# Editing a minibinder against putidaredoxin

The target was putidaredoxin: MANITWKMEDGSEISADVNDGLNLMEAATSNNVPNIEGECGGCLSCATCHVFVDQDWFAKTGEIDDIEDTMLDMTDVERRDNSRLSCQITASPELDGLILYVPEP

The starting minibinder was: SILRRLGILVEKFYQDDPNRFHEVLLNPNVLPEVKELFAKIRGAKTKEEIKKHVEEKMEEIIKKMKKKGFSEENIEFAKEFEKEFLEEIERQ

In silico complex, binder last:
Amino acid sequence: MANITWKMEDGSEISADVNDGLNLMEAATSNNVPNIEGECGGCLSCATCHVFVDQDWFAKTGEIDDIEDTMLDMTDVERRDNSRLSCQITASPELDGLILYVPEP
Amino acid sequence: SILRRLGILVEKFYQDDPNRFHEVLLNPNVLPEVKELFAKIRGAKTKEEIKKHVEEKMEEIIKKMKKKGFSEENIEFAKEFEKEFLEEIERQ
């Protein structure tokens, strides 16, 4: 289980405990985080799951494979060095305290 | 946006046949060209530019696949991918 914090551009925050094995796009939709939608059911390509990972946490979120790397250029959100598709991040105890920034489209 | 619609289409191709998607679009022999295609699409200002990039890069990719001996099924997958992309670009 990991406590995850989503930080929105308006300064608001949502925190939740997320069970191990859930992807963080699912967790966001279950917790009503705005601007994150599961349009494609855990998709690799939806602009709606593109987040920025806090720099201190980025290395712990795992590797970006070729499909995610390709798809990050195909969202409405401009890619940054700390971009991930949150559907590709899986909750685990190692991510307890993880901070994600939710972009506005 | 057209970029979002194309991204959804890419995911549909992946979800429909992930093994074929890997064998074709993520194959090391063409992956650099595929990544260049998506970078050019993202940088384009008009749908006419996107269409041109798709036509040129997919023609290049398919030629390279034929030279490298990809199966007929894999080449047909690439052709269908190009066709669906061009149709989506023209959709209102």
């Amino acid at each position: 289980m990991a406590n995850i914090t989503w930080k929105m551009e308006d300064g608001s925050e949502i925190s939740a405990d997320v069970n191990d094995g859930l992807n963080l796009m699912e967790a966001a939709t279950s917790n009503n985080v705005p601007n994150i939608e599961g349009e494609c059911g855990g998709c690799l390509s939806c602009a709606t799951c593109h987040v920025f990972v806090d720099q201190d946490w980025f290395a712990k979120t795992g590797e970006i494979d070729d499909i995610e790397d390709t798809m990050l250029d195909m969202t409405d959100v401009e890619r940054r060095d700390n971009s991930r598709l949150s559907c590709q991040i899986t909750a685990s105890p190692e991510l307890d305290g993880l901070i994600l920034y939710v972009p506005e489209p | 946006s057209i970029l979002r619609r194309l991204g959804i289409l890419v995911e549909k191709f992946y979800q429909d046949d992930p093994n074929r998607f890997h064998e074709v679009l993520l194959n090391p022999n063409v992956l650099p060209e595929v990544k260049e295609l998506f970078a050019k699409i993202r940088g384009a200002k008009t749908k006419e530019e996107i269409k041109k990039h798709v036509e040129e890069k997919m023609e290049e990719i398919i030629k390279k696949m034929k030279k490298k001996g990809f199966s007929e099924e894999n080449i047909e997958f690439a052709k269908e991918f190009e066709k669906e992309f061009l149709e989506e670009i023209e959709r209102q």

All structures and binding outcomes here were computed, and none was measured experimentally.

## Step 1: G7R/F21W/R42Y

In the starting binder, Gly7 on helix 1 grazed target Met71 and Met74, and Phe21 on helix 2 rested against target Ile67. Arg42 on helix 3 lay against target Asp73 and Glu78 and hydrogen-bonded to the backbone of Thr75 and Val77.

Together, the edits were predicted to impair binding, so the starting design remained the parent sequence. The variant could not be placed reliably on the target, leaving no contacts to show which edit was responsible.

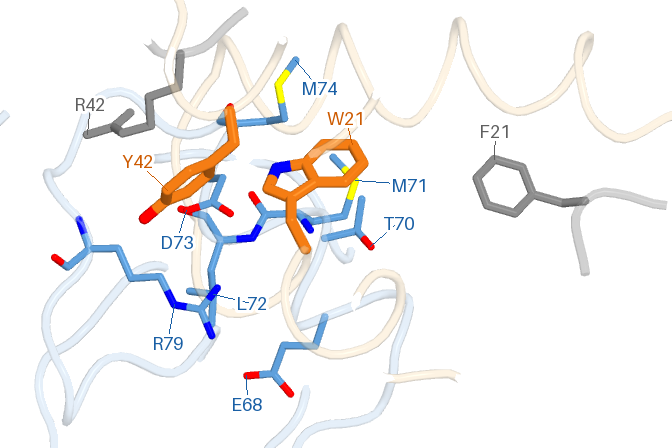
R42Y and F21W overlaid on the parent pose near target Thr70, Asp73 and Met74, with old side chains gray, new ones orange and target residues blue. Only one of the repeated predictions is pictured each time, with dashes for its possible hydrogen bonds; the description keeps to bonds found in a majority of the models.

## Step 2: V10I/E11Y/R42F

On binder helix 1, Val10 touched target Met71, and Glu11 hydrogen-bonded to the backbone of target Cys43 and Leu44. Both were replaced, along with Arg42.

This variant was also expected to be a weaker binder and was dropped. Its binding mode was uncertain. A phenylalanine side chain cannot donate arginine's hydrogen bonds, though the other edits may have contributed.

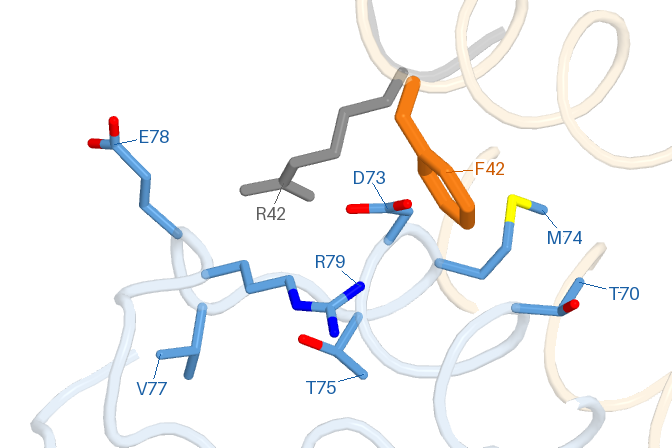
R42F overlaid on the parent pose, beside target Asp73, Thr75, Val77 and Glu78.

## Step 3: R42I

Here binder Arg42, which reached the target loop from Thr75 to Glu78, was changed alone.

Isoleucine was predicted to impair binding and was not kept. No dependable complex emerged, but the loss belonged to this position. A short hydrocarbon side chain presumably could not replace a long, positive hydrogen-bond donor beside an acidic loop.

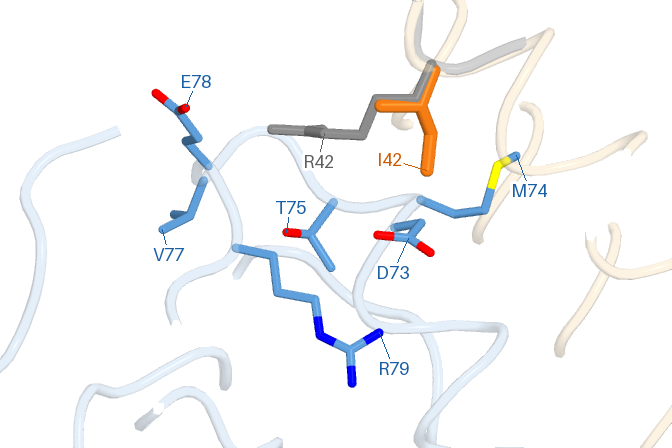
R42I overlaid on the parent pose, with target Thr75, Val77 and Glu78.

## Step 4: E33Y

Glu33, on binder helix 3, made no persistent contact with the target.

With tyrosine there, the design was expected to be a much stronger binder, and it became the parent sequence. Tyr33 made no persistent contact either. Elsewhere, binder Arg4 gained a salt bridge to target Asp76, and binder Leu26 met target Thr70, while some contacts disappeared, including the hydrogen bond from binder Ser1 to Asp76. The contacts did not directly explain so large a gain. Removing a negative charge may have helped against an acidic target, or the edit may have changed how the helices settled.

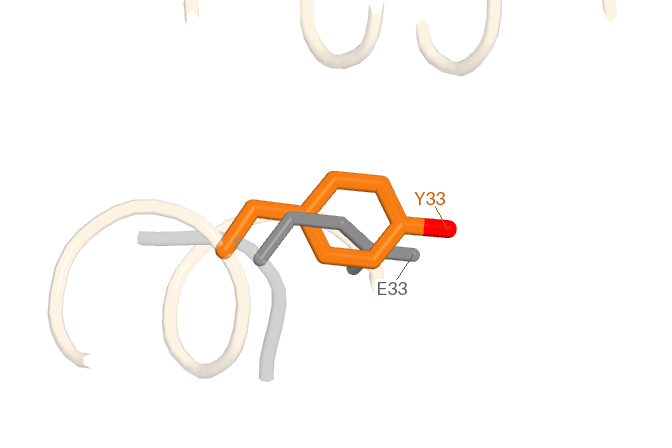
E33Y with the old binder overlaid on the new pose and no target residue near enough to draw.

## Step 5: K63E

This edit reversed the charge of Lys63 on binder helix 4, outside the interface.

Predicted binding was essentially unchanged, and lysine stayed. Glu63 did not engage the target either. That added negative charge cost so little argued against net charge alone explaining the previous step.

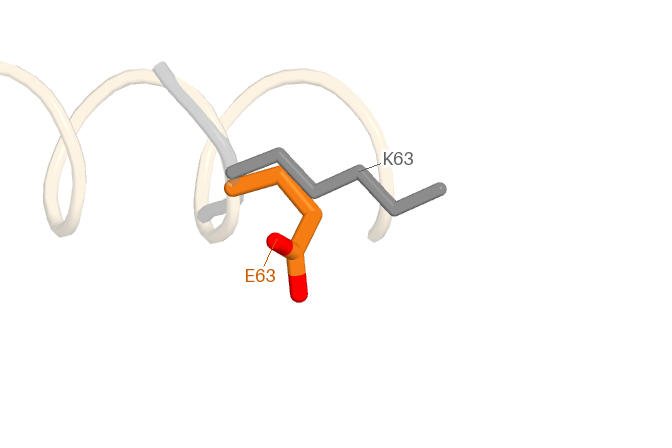
K63E, with no target residue close enough to show.

## Step 6: E11T/H22R/L26T

In the parent sequence, binder Glu11 now lay along target Leu44 to Cys46, hydrogen-bonding to the backbone of Ser45 and Cys46. On helix 2, His22 touched target Ile67, and Leu26 covered target Asp66, Ile67 and Thr70.

The combination was predicted to improve binding, and all three edits were carried forward. Thr11 hydrogen-bonded to the target backbone at Leu44 and Cys46, Arg22 kept the Ile67 contact while adding a salt bridge to Asp66, and Thr26 sat against Thr70. A hydroxyl plausibly suited the exposed loop backbone, and a cation the acidic helix, but their contributions could not be separated.

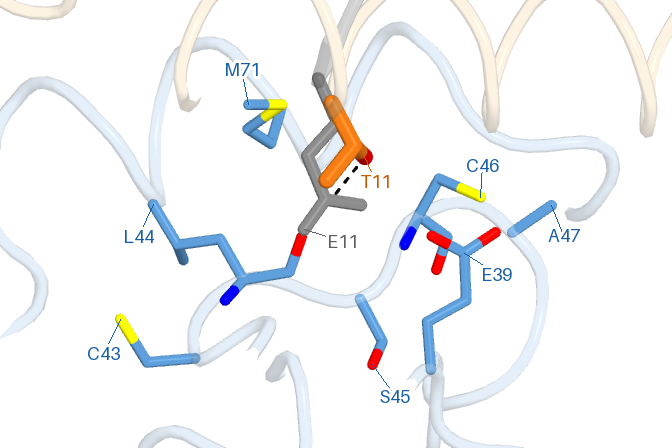
E11T beside target Cys43, Leu44, Ser45 and Cys46.

## Step 7: R4W

Arg4, on binder helix 1, lay against target Thr48 and formed a salt bridge with target Asp76.

The tryptophan variant was expected to be a weaker binder and was set aside. Trp4 still touched both residues but could not pair with the carboxylate, suggesting that filling the space was no substitute for the charge.

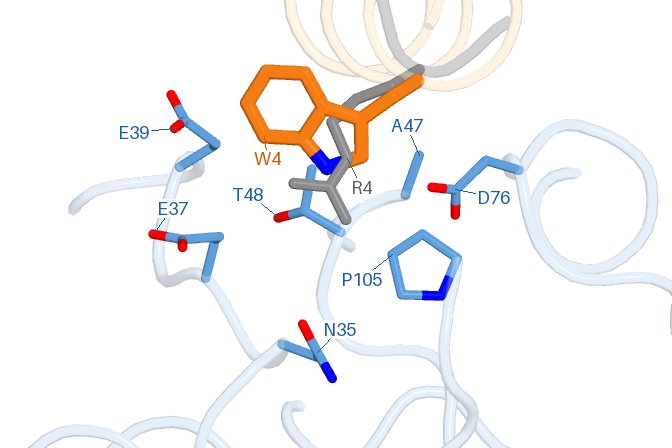
R4W among target Glu37, Thr48 and Asp76.

## Step 8: R4L/G7N/K35R

Binder Arg4, the partner of target Asp76, was changed again. With it went Gly7, which skimmed target Cys46 and Met74, and Lys35 on helix 3, which was salt-bridged to target Asp73.

These edits were predicted to impair binding severely, and none was kept. Asn7 hydrogen-bonded to the backbone of target Ala47 and Met74, and Arg35 paired with target Asp69 as well as Asp73. Leu4, however, scarcely reached Thr48 and Asp76, and binder Arg42 lost target Glu78. The new polar contacts may have failed to repay the lost salt bridge, or burying asparagine may itself have been costly.

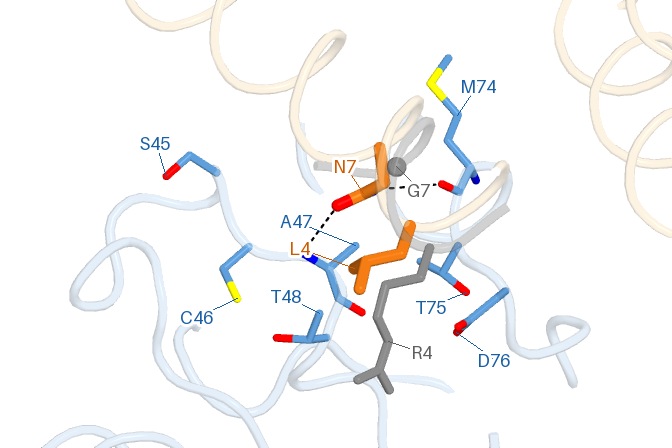
R4L and G7N with target Ala47, Thr48, Met74 and Asp76.

## Step 9: R42K

Binder Arg42 hydrogen-bonded to the backbone of target Thr75 and leaned on target Glu78. Lysine preserved its charge.

The result was expected to be a much weaker binder, so arginine stayed. Lys42 kept the Thr75 bond but lost Glu78. Farther away, binder Arg4 parted from target Asp76, and binder Thr26 from target Thr70. Charge alone seemed insufficient, and arginine's longer reach and flat guanidinium group may have helped seat the whole binder.

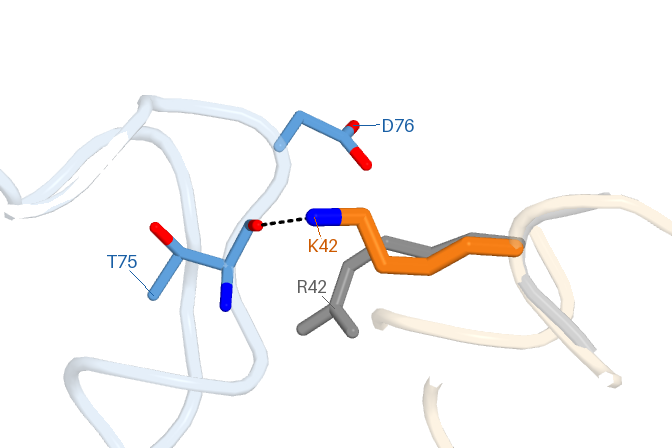
R42K near target Thr75 and Asp76, with the old binder overlaid on the new pose.

## Step 10: R4H/F21Y/L25V

Binder Arg4 paired with target Asp76. On helix 2, Phe21 lay across target Ile67, Thr70 and Met71, while Leu25 only brushed Thr70.

Changing them together was predicted to impair binding, and the parent sequence stood. His4 hydrogen-bonded to target Glu39 and, through its own backbone, to Asp76. Tyr21 kept Ile67 and hydrogen-bonded to Thr70 but left Met71, and Val25 settled against Thr70. Exchanging a salt bridge and nonpolar contact for hydrogen bonds was probably a poor trade.

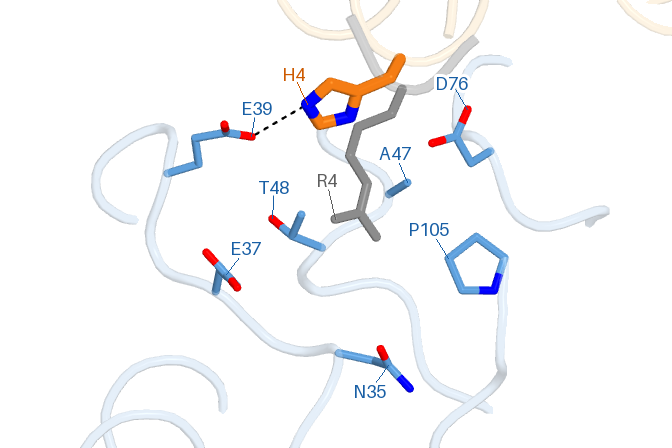
R4H with target Glu39, Thr48 and Asp76.

## Step 11: F21W/K35M/R42L

This step enlarged binder Phe21, which faced target Ile67 and Met71. It also removed the charges of binder Lys35, paired with target Asp73, and Arg42, beside target Thr75 and Glu78.

The variant was expected to be a far weaker binder and was discarded. It had no trustworthy placement. Losing Arg42 was a likely contributor, given the single edits there, and the other changes may have compounded it.

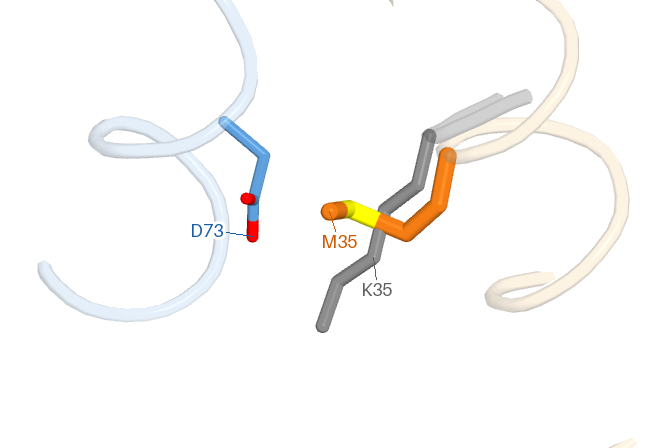
K35M overlaid on the parent pose, next to target Asp73.

## Step 12: R20K

Arg20 sat on binder helix 2 without a lasting target contact.

Lysine was predicted to leave binding about the same and was not adopted. It found no partner either, which probably explained why a swap so costly at position 42 was harmless here.

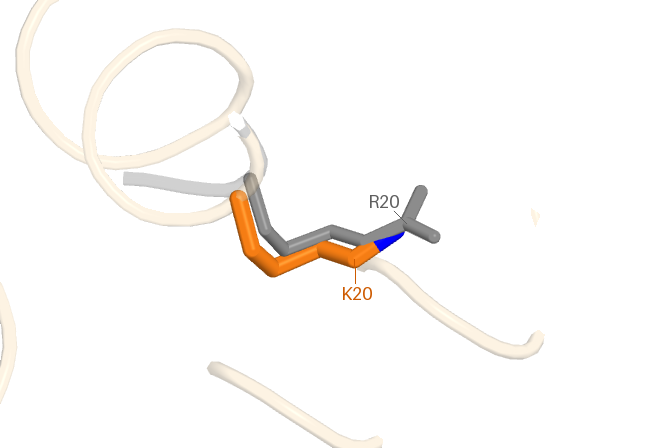
R20K, with no target residue within drawing range.

## Step 13: I8L

Ile8, on binder helix 1, made only glancing contact with target Glu39.

The leucine variant was expected to bind about as well, and isoleucine remained. Leu8 rested against target Thr48, but this modest contact apparently added little.

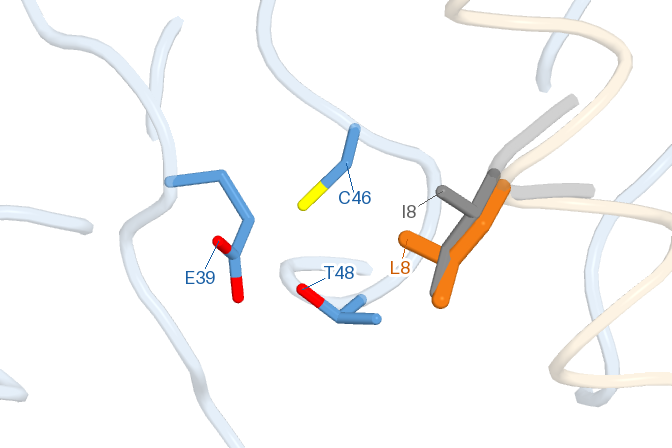
I8L near target Glu39, Cys46 and Thr48.

## Step 14: L25Y/T26Y/F38L

Binder Leu25 and Thr26 both faced target Thr70, the former only loosely. Phe38, on helix 3, lay against target Met74.

The set was predicted to impair binding greatly and was rejected. No clear binding mode was found. The tyrosines might have crowded the target helix, and leucine might have covered Met74 less well, but both ideas were conjecture.

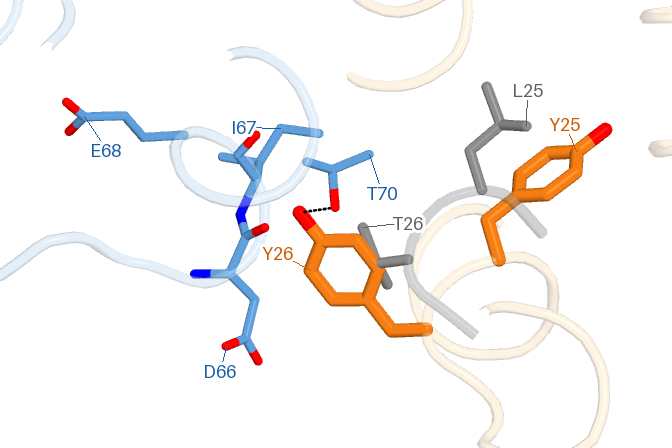
T26Y and L25Y with target Asp66, Ile67 and Thr70.

## Step 15: L25T

Binder Leu25, just within reach of target Thr70, was now changed alone.

Threonine was expected to make a weaker binder and was not retained. Thr25 touched target Met74, but binder Phe21 and Thr26 both lost Thr70. Leucine may have supported its neighbours on helix 2 better than a shorter, beta-branched residue could.

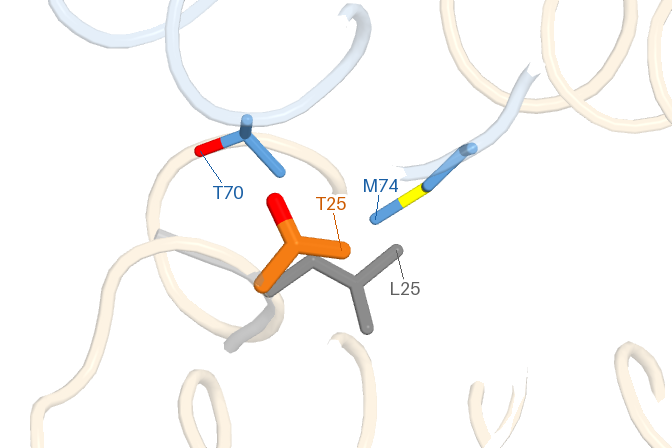
L25T with target Thr70 and Met74.

## Step 16: L3K/G7A/V34M

On binder helix 1, Leu3 touched target Asp76, and Gly7 lightly met target Cys46 and Met74. Val34, on helix 3, also contacted Met74.

These edits were predicted to improve binding and entered the parent sequence. Ala7 nestled against target Thr75, Met34 stayed on Met74, and Lys3 only grazed Asp76. Binder Arg42 gained a hydrogen bond to the backbone of target Asp73 and contacts with Asp76 and Val77. Alanine may have filled a small gap while steadying its helix, and flexible methionine may have fitted better, but no edit was tested alone.

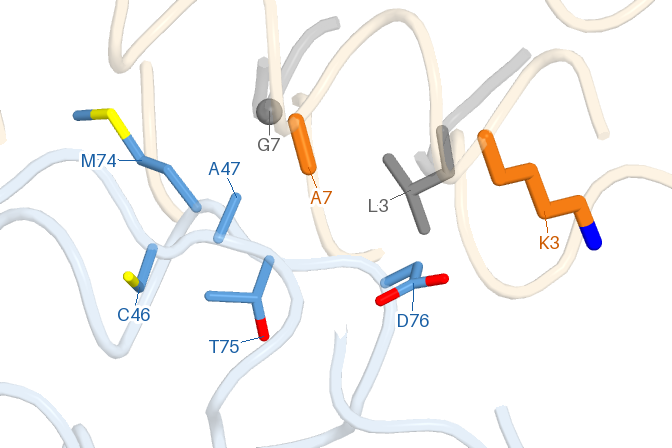
G7A and L3K beside target Met74, Thr75 and Asp76.

## Step 17: R91K

Arg91, on binder helix 5, had no regular partner on the target.

No real change in binding was predicted, and the edit was left behind. Lys91 likewise stayed out of the interface, presumably making the choice immaterial.

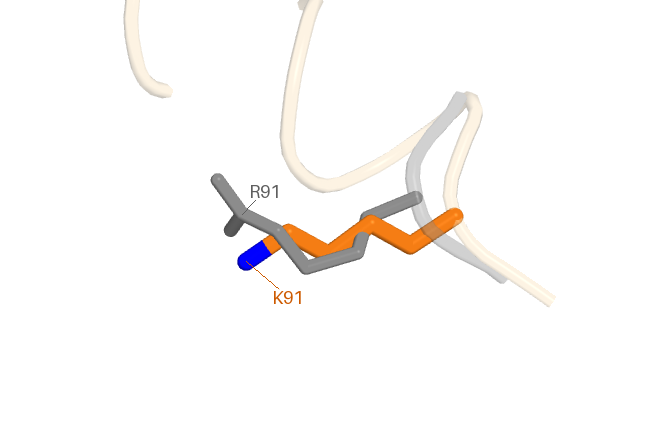
R91K, with no target residue nearby to display.

## Step 18: R4K/Y14P/T26L

Binder Arg4 now formed salt bridges with target Glu37 and Asp76 and hydrogen-bonded to the backbone of target Asn35. Tyr14, on helix 1, lay against target Leu44, Ile67 and Met71, and binder Thr26 touched target Thr70.

This design was expected to be a much weaker binder and was dropped. The binder shifted on the target. Lys4 touched Asp76 without a salt bridge, Pro14 lost contact, and Leu26 moved onto Met71. Binder Arg22 also lost its salt bridge to target Asp66. Proline may have distorted helix 1, while lysine apparently could not reproduce arginine's network.

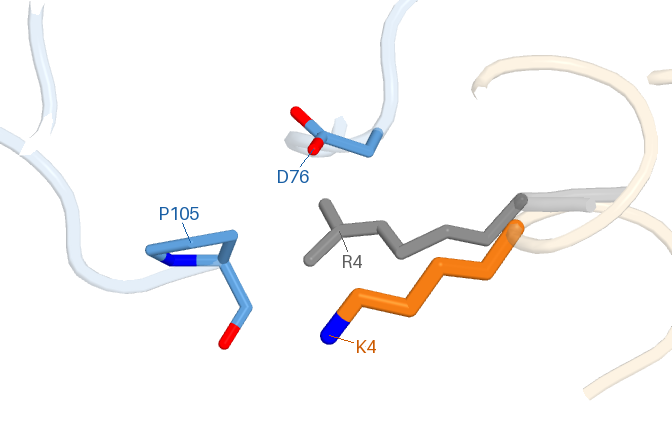
R4K near target Asp76 and Pro105, with the old binder overlaid on the new pose.

## Step 19: Y14Q

Binder Tyr14, spanning target Leu44, Ile67 and Met71, was replaced on its own.

Glutamine was predicted neither to improve nor to impair binding appreciably, and tyrosine stayed. Gln14 lost Leu44 but kept Ile67 and Met71. The ring therefore seemed dispensable, pointing to proline or the accompanying edits as the trouble in the previous step.

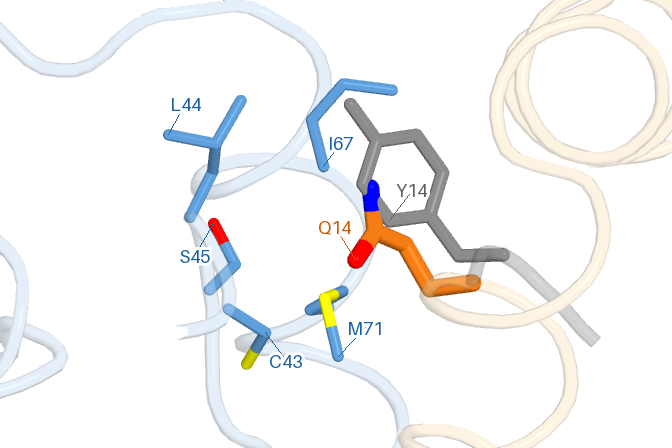
Y14Q with target Leu44, Ile67 and Met71.

## The final design: L3K/G7A/E11T/H22R/L26T/E33Y/V34M

The best design came from step 16 and was expected to be a much stronger binder than the starting one, with a confidently modelled interface.

Its sequence was: SIKRRLAILVTKFYQDDPNRFREVLTNPNVLPYMKELFAKIRGAKTKEEIKKHVEEKMEEIIKKMKKKGFSEENIEFAKEFEKEFLEEIERQ

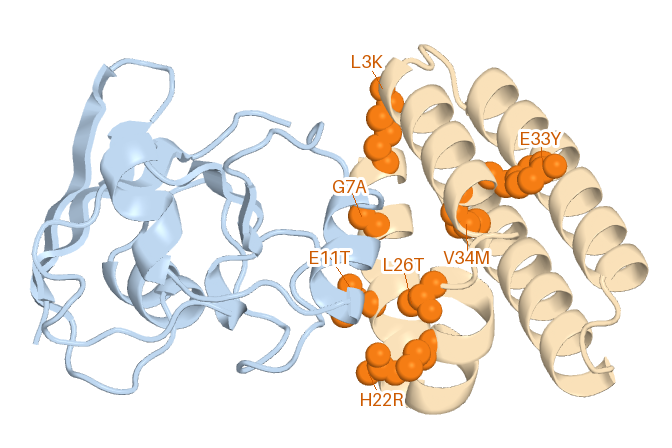
The final complex, with the target pale blue, the binder pale orange and side chains that differ from the start as orange spheres.

## What putidaredoxin wants from a binder

The predictions most clearly favored arginine at binder positions 4 and 42. Arg4 bridged target Glu37 and Asp76, while Arg42 followed the target from Asp73 to Glu78 and bonded to its backbone. Every variant replacing either was predicted to bind more weakly, even with lysine. Binder Arg22 and Lys35 supplied further cations opposite target Asp66 and Asp73, though neither was tested alone.

Between these charges, the favored design covered target Ile67 and Met71 with binder Tyr14 and Phe21, and target Met74 with binder Val10, Met34 and Phe38. Position 14 also accepted glutamine. On the evidence of grouped edits, compact side chains suited the close approaches: alanine at binder position 7 and threonine at 11 and 26. Single edits favored leucine at 25 and, strongly, tyrosine at 33, despite little or no direct contact.

The predictions argued against giving up either key arginine or shortening Leu25 to threonine and, more tentatively, against bulky residues at binder positions 7, 11 and 26, larger rings at 21, and proline in helix 1. Conservative swaps outside the interface offered no predicted gain.